Target, an FHA domain-containing protein from Chloroflexota: MADDKHDTSFRSKKSNYPPMPDRPARSKTSQLGAGWKLQIQIDHIKLTVELEDDIIIGRATEQDVNPKLTVDLGIYGGYEAGVSRKHAIITRHEGGLYIEDLGSMNGTRINGFELSPNRKYRLRDNDEVEFAQLKTVFRFIRA

Starting binder, a nanobody: EVQLVESGGGVVQPGGSLRLSCVASRIPVKFSIMAWYRQTPGNQRDWLATIVGTNYTSYADSVKGRFTVSRDNAKNTVYLQMNSLRPEDTALYYCRDSLNNYWGQGTLVTVSS

Co-folded model of the target and the binder:
């Protein structure tokens, strides 16, 4: 009996950004421009992150240097919460922000919805984002 | 198991100062979100201060400029320096590991003449 499971069809790596809605939300953060920054709130601590480039979120360890991290959640409780070394990435696309779980061990959730790994999801003002067990709130603010 | 032990409470006159200590076991305070709260009878616990990372701190408006949170990683200890104390600061003061939701037993501070 021949088992023909050698299907080598290769799907194109086209854009995996979700379609933009026909009518944008009435959020003041639906169109990000110059002077906007990202605030990540962890408990009562507020971190400000620049929106100049991709934002790589994870944790470093003393034994594993990750020179590409923008946000090291390890020092904000990420070690105990189970945050992966390369956990997620935030990218800009057509005036919006998107978050993608990079295959983390313990997952990423937006407002309780667990993200599929390696897919981009729209990130909106006041979203509650969980990196593993670490609960955060994302806000778009002006400097 | 995780334990947080507060100390340094006592009776002090208005305008006085007091330093509280919170010694943690089985968790490194440098990798957690450590906070101070206080509670008066009949009320919910009020957040006062948080310390995370090396030096990132945040304070409730009611204590800004009077209270300072700090940490000694070698002693696995978090401190709350309280200056210019007022009678309304009388409360039971708690240390909290906000990430894992552990609380200490509290240390009583009484500010009275």
């Amino acid at each position: 009996m021949a088992d023909d499971k050698h299907d080598t069809s290769f799907r194109s790596k086209k854009s995996n950004y979700p379609p933009m809605p026909d009518r944008p939300a009435r959020s003041k953060t639906s169109q990000l421009g110059a002077g906007w920054k990202l605030q990540i709130q962890i408990d009562h601590i507020k971190l400000t992150v620049e929106l100049e480039d991709d934002i790589i979120i994870g944790r470093a360890t003393e034994q594993d240097v990750n020179p590409k991290l923008t946000v090291d959640l390890g020092i904000y409780g990420g070690y105990e919460a189970g945050v992966s070394r390369k956990h997620a990435i935030i990218t800009r696309h057509e005036g919006g922000l998107y978050i993608e779980d990079l295959g983390s061990m313990n997952g990423t959730r937006i407002n309780g919805f667990e993200l599929s790994p390696n897919r981009k999801y729209r990130l909106r003002d006041n979203d509650e984002v969980e990196f593993a067990q670490l609960k955060t709130v994302f806000r778009f603010i002006r400097a | 198991e995780v334990q947080l032990v507060e100390s340094g409470g006592g009776v002090v006159q208005p305008g006085g100062s007091l330093r509280l200590s919170c010694v943690a076991s089985r968790i490194p305070v440098k990798f957690s979100i450590m906070a101070w709260y206080r509670q008066t009878p009949g009320n919910q616990r009020d957040w006062l201060a948080t310390i995370v990372g090396t030096n990132y701190t945040s304070y409730a408006d009611s204590v800004k400029g009077r209270f300072t949170v700090s940490r000694d990683n070698a002693k696995n200890t978090v401190y709350l320096q309280m200056n210019s104390l007022r009678p309304e600061d009388t409360a039971l003061y708690y240390c909290r590991d906000s990430l894992n939701n552990y609380w200490g037993q509290g240390t009583l501070v009484t500010v009275s003449s």

The site on the target includes a loop carrying Asp43 and His44, the hydrophobic side chains of Ile45, Ile75 and Tyr76, and a helix bearing the acidic Glu80. The nanobody meets it with its three binding loops, CDR1, CDR2 and CDR3, and is numbered sequentially rather than by an antibody scheme. Nothing here is measured: all structures and effects on binding are computed.

## Design 1: positions 31 and 100

Changing the binder's phenylalanine 31 to tyrosine and asparagine 100 to arginine improves predicted binding. In CDR1, Tyr31 keeps the old ring's contact with target Tyr79 and also reaches Glu80. In CDR3, where Asn100 had no lasting partner, Arg100 forms a salt bridge with that same glutamate. Charge pairing is a plausible source of the gain, though either substitution could contribute. This design becomes the baseline for further changes.

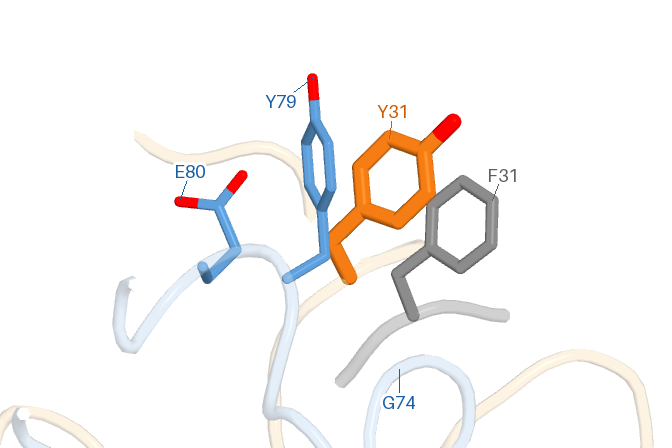
Phenylalanine 31 to tyrosine, with the old side chain in gray, the new in orange, and target Gly74, Tyr79 and Glu80 in blue. Dashes in these pictures mark polar contacts in a single prediction; the text counts only contacts that most of the models share.

## Design 2: positions 50 and 52

With threonine 50 to arginine and valine 52 to leucine, computed binding goes down sharply. In the baseline, both CDR2 residues rest against target Ile45, while Thr50 hydrogen-bonds to Asp43 and Val52 touches Tyr76. The variant cannot be placed reliably on the target, perhaps because the longer side chains do not fit.

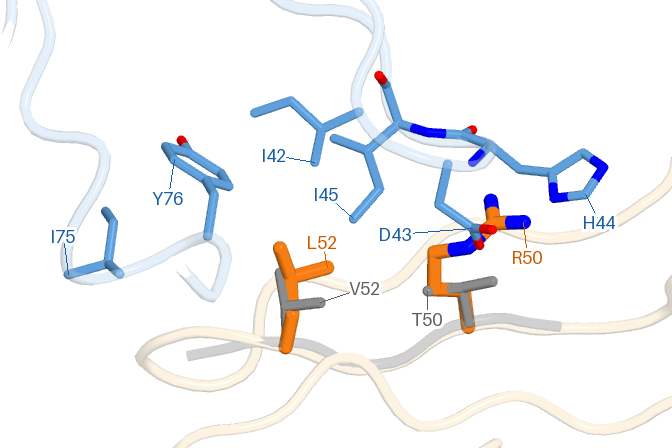
Threonine 50 to arginine and valine 52 to leucine, overlaid on the baseline pose near target Asp43, Ile45 and Tyr76.

## Design 3: positions 52 and 56

Valine 52 to proline plus tyrosine 56 to tryptophan is predicted to bind far worse. Both original CDR2 residues lie against target Ile45 and Tyr76, and the new binding arrangement is uncertain. Proline may distort the loop, or tryptophan may be too bulky.

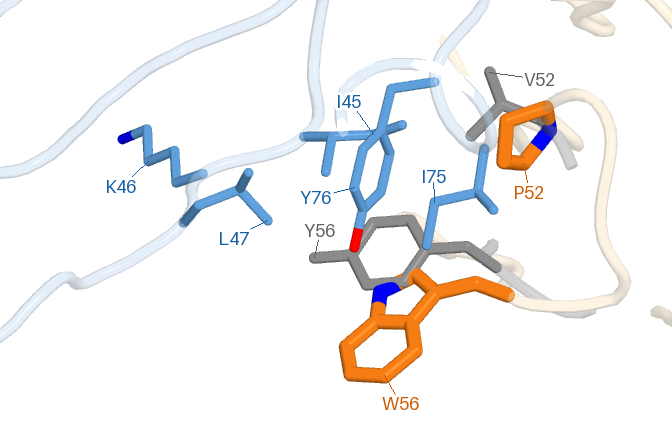
Valine 52 to proline and tyrosine 56 to tryptophan, beside target Ile45, Ile75 and Tyr76.

## Design 4: positions 50 and 56

This design takes threonine 50 to glutamine and tyrosine 56 to aspartate, and predicted affinity decreases steeply. No trustworthy pose emerges. Both original residues cover target Ile45, so a longer polar side chain and a negative charge are probably poor company for that hydrophobic surface.

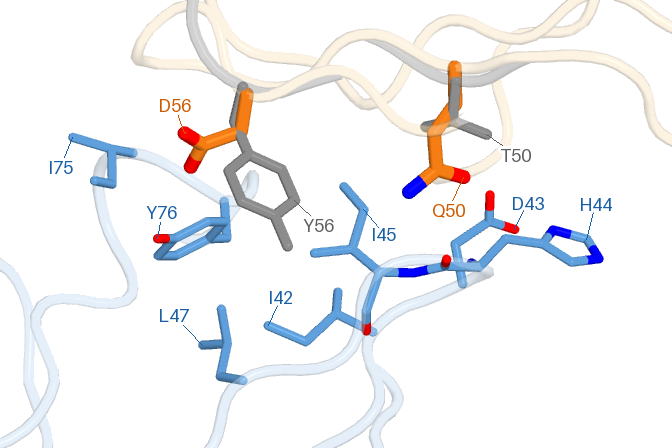
Threonine 50 to glutamine and tyrosine 56 to aspartate, overlaid on the baseline pose near target Asp43, Ile45 and Tyr76.

## Design 5: positions 52 and 53

For valine 52 to glutamate with glycine 53 to proline, the predicted effect is strongly negative. The baseline's Gly53 makes a backbone hydrogen bond with target Ile75, next to Val52's hydrophobic contacts. The variant's position is unresolved, but glutamate could bury a charge, and proline lacks both glycine's flexibility and its backbone NH.

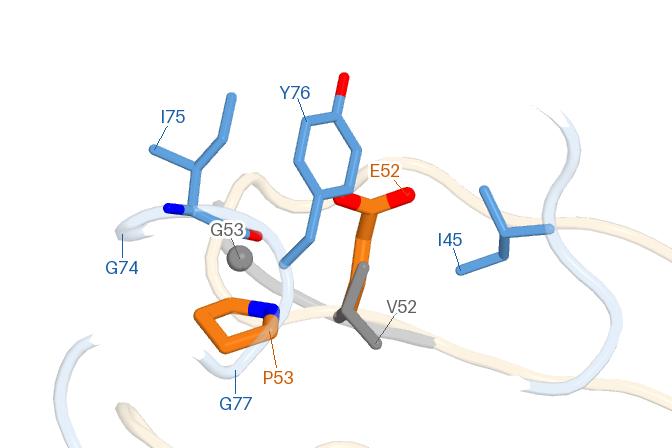
Valine 52 to glutamate and glycine 53 to proline, overlaid on the baseline pose near target Ile45, Ile75 and Tyr76.

## Design 6: positions 96 and 100

Switching arginine 96 to lysine and arginine 100 to lysine in CDR3 leaves predicted binding essentially unchanged. Position 96 gives up only a glancing contact with target Asp43. Lys100 trades the salt bridge to target Glu80 for a hydrogen bond to Gln133, which may compensate, and binder Val52 slips off Ile45. The baseline keeps its arginines.

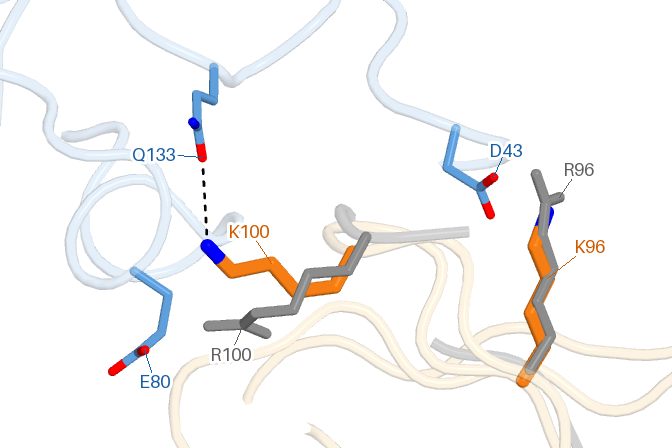
Arginines 96 and 100 to lysine, with target Asp43, Glu80 and Gln133.

## Design 7: positions 32 and 56

With serine 32 to arginine and tyrosine 56 to isoleucine, predicted affinity increases. Ser32 in CDR1 only grazed target Glu80, whereas Arg32 forms a salt bridge with it. Ile56 keeps the tyrosine's contacts with target Ile45 and Tyr76 and adds Ile75, suggesting that an aromatic ring is unnecessary here. Binder Arg100 also gains a hydrogen bond to Gln133. The contributions cannot be separated, and both substitutions join the baseline.

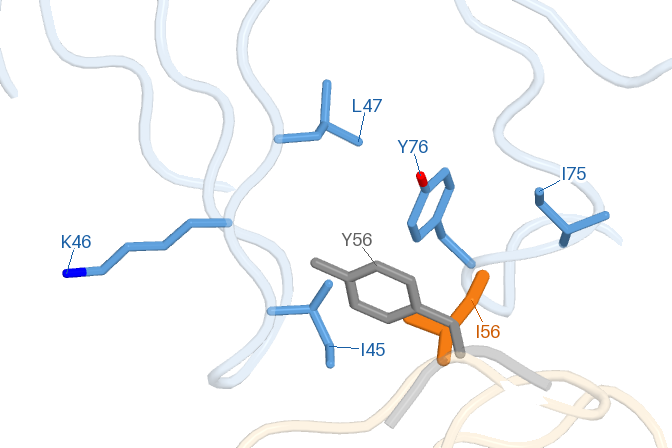
Tyrosine 56 to isoleucine, beside target Ile45, Ile75 and Tyr76.

## Design 8: positions 33 and 58

Changing isoleucine 33 to arginine and serine 58 to threonine greatly reduces predicted binding. In the baseline, Ile33 in CDR1 sits against target Asp43, and Ser58 in CDR2 hydrogen-bonds to the backbone of target His44. Arginine near aspartate sounds attractive, yet the variant finds no dependable pose. Crowding at either position could be responsible.

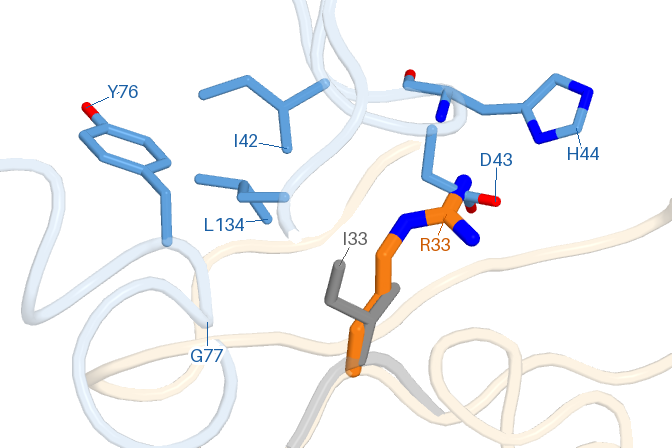
Isoleucine 33 to arginine, overlaid on the baseline pose near target Asp43, His44 and Tyr76.

## Design 9: positions 56 and 98

After isoleucine 56 to valine and serine 98 to tyrosine, computed binding goes down. The shorter Val56 still touches target Ile45 and Tyr76 but no longer reaches Ile75. In CDR3, Tyr98 leans on target Asp43 without the hydrogen bond that serine made. Either loss could explain the decline.

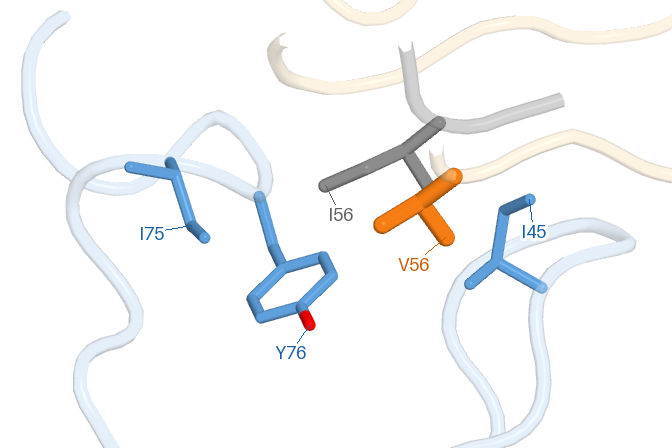
Isoleucine 56 to valine, with target Ile45, Ile75 and Tyr76.

## Design 10: positions 28 and 30

Proline 28 to asparagine with lysine 30 to tyrosine, both in CDR1, is predicted to bind far better. Lys30 only brushed target Glu80, while Tyr30 settles against the hydrophobic Ile75. Position 28 has no consistent target contact before or after, although removing proline may let the loop adjust.

The wider interface shifts too. Binder Val52, Leu99 and Arg100 gain packing against target Ile75, Gly77 and Glu80, respectively. Meanwhile, binder Thr50 loses its hydrogen bond to Asp43, and Ile56 leaves Ile75 and Tyr76. Both substitutions are carried forward.

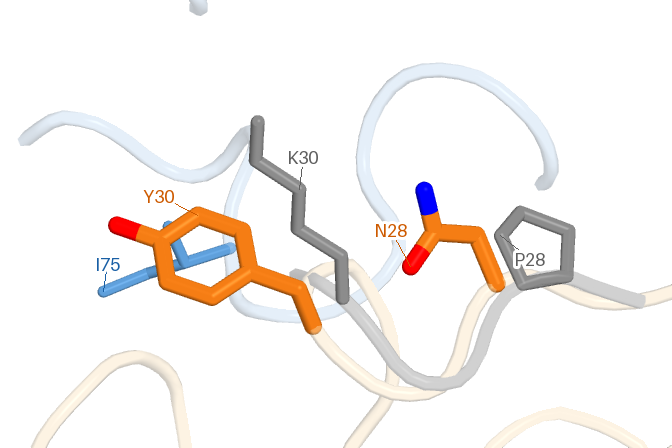
Lysine 30 to tyrosine and proline 28 to asparagine, with target Ile75 and the old binder overlaid on the new pose.

## Design 11: positions 30 and 31

Taking tyrosine 30 to lysine and tyrosine 31 to phenylalanine restores the starting residues there, and predicted affinity decreases greatly. Both tyrosines touched target Ile75, and Tyr31 made a backbone hydrogen bond with Gly77. Now Lys30 has no stable partner and Phe31 lies against target Glu80, which loses its salt bridge to binder Arg100. New CDR2 contacts apparently cannot make up for this.

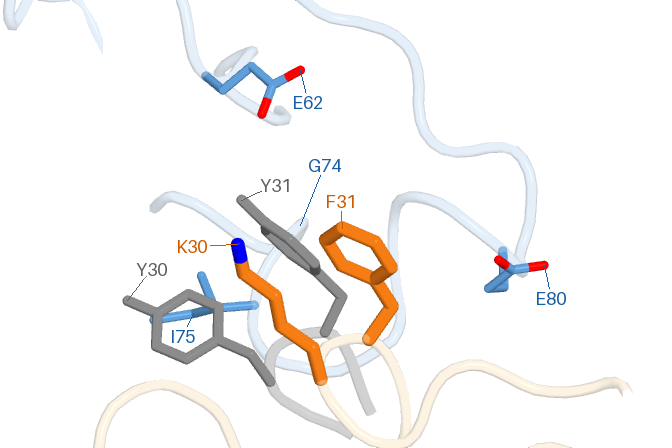
Tyrosine 30 to lysine and tyrosine 31 to phenylalanine, near target Gly74, Ile75 and Glu80.

## Design 12: positions 30 and 57

Tyrosine 30 to leucine and threonine 57 to isoleucine together have a large negative predicted effect. Leu30 fails to hold target Ile75, and binder Tyr31 loses its backbone bond to Gly77. Position 57 in CDR2 only skims target Ile45 either way. Hydrophobicity alone may therefore be insufficient at position 30, though Ile57 could share the blame.

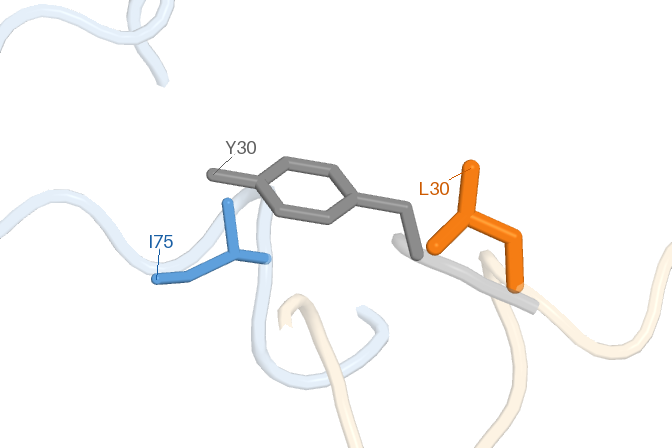
Tyrosine 30 to leucine, with target Ile75.

## Design 13: positions 56 and 99

With isoleucine 56 to glycine and leucine 99 to valine, predicted binding is severely reduced. The baseline's Ile56 covers target Ile45, while Leu99 in CDR3 nestles against target Gly77, Glu80 and Ala81. Trimming both side chains probably removes useful packing, but the modelled complex is too uncertain to show it.

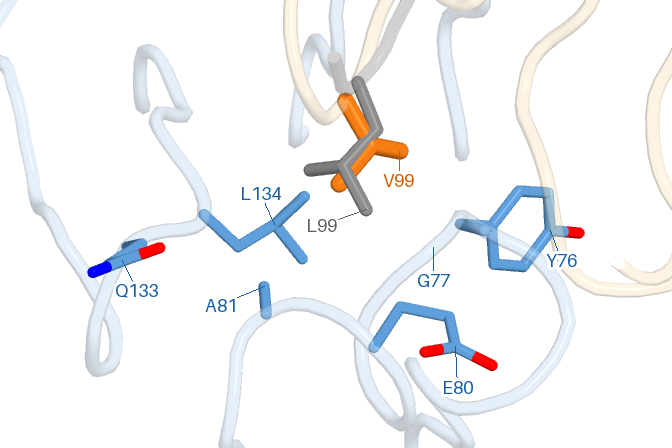
Leucine 99 to valine, near target Gly77, Glu80 and Ala81.

## Design 14: positions 52 and 96

Valine 52 to isoleucine and arginine 96 to tyrosine send computed binding far down. Although larger, Ile52 loses target Ile75 while keeping Ile45 and Tyr76. Tyr96 drops arginine's faint contact with target Asp43. Binder Tyr31 and Arg100 also lose their backbone bond and salt bridge, respectively, suggesting that one or both substitutions disturb how the loops sit.

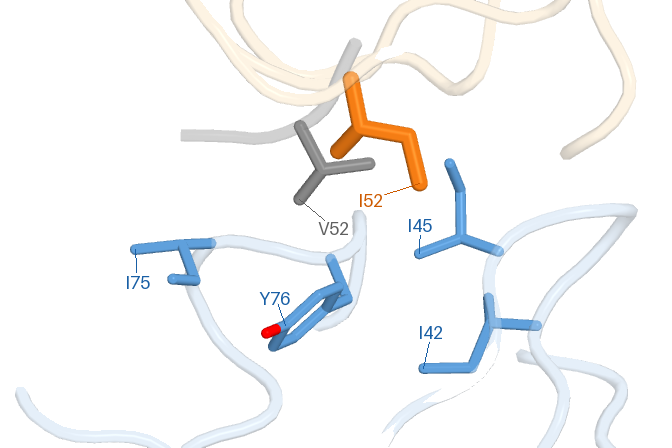
Valine 52 to isoleucine, beside target Ile45, Ile75 and Tyr76.

## Design 15: positions 32 and 57

Arginine 32 to lysine with threonine 57 to isoleucine is predicted to bind much worse. The local contacts do not explain why: Lys32 keeps the salt bridge to target Glu80, and position 57 remains marginal. Elsewhere, binder Tyr30 leaves Ile75, and Arg100 loses its packing on Glu80 and its hydrogen bond to that residue's backbone. Ile57 also appears in design 12, so lysine cannot be singled out.

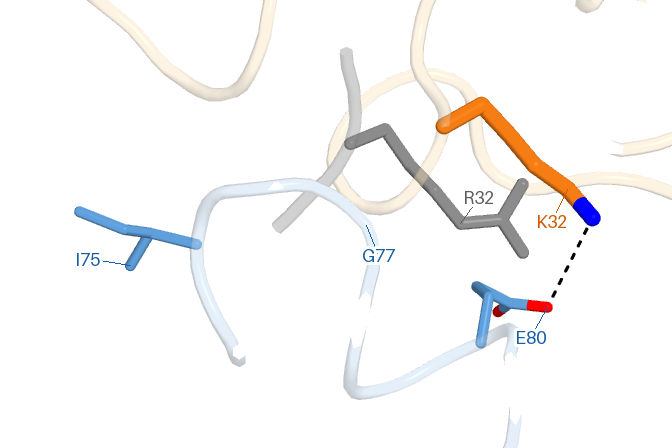
Arginine 32 to lysine, with target Ile75, Gly77 and Glu80.

## The resulting binder

Design 10 is the best overall, with predicted binding far above that of the starting nanobody. It carries Asn28, Tyr30, Tyr31, Arg32, Ile56 and Arg100.

Its sequence: EVQLVESGGGVVQPGGSLRLSCVASRINVYYRIMAWYRQTPGNQRDWLATIVGTNITSYADSVKGRFTVSRDNAKNTVYLQMNSLRPEDTALYYCRDSLRNYWGQGTLVTVSS

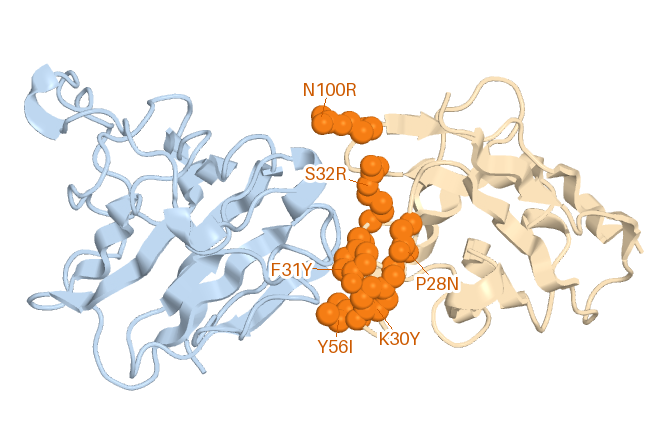
The whole final complex, with the target in pale blue, the binder in pale orange and the substituted side chains as orange spheres.

## What this target wants

The predictions favor a binder that covers the target's hydrophobic patch and brings positive charge to Glu80. Tyrosines at binder positions 30 and 31 cover target Ile75, with the backbone of Tyr31 bonding to Gly77. Arginines at 32 and 100 pair with Glu80, and Leu99 packs alongside.

In CDR2, the favored side chains are modest in size: Thr50, Val52 and Ile56 all rest on target Ile45. Binder Ile33, Ser58 and framework Trp47 hold the target's Asp43 and His44 loop.

The predictions argue against putting charges, prolines or extra bulk in the CDR2 contact surface, placing arginine at 33, shrinking 56 or 99, or replacing Tyr30. Because the substitutions all come in pairs, each of these warnings is an inference about the individual position.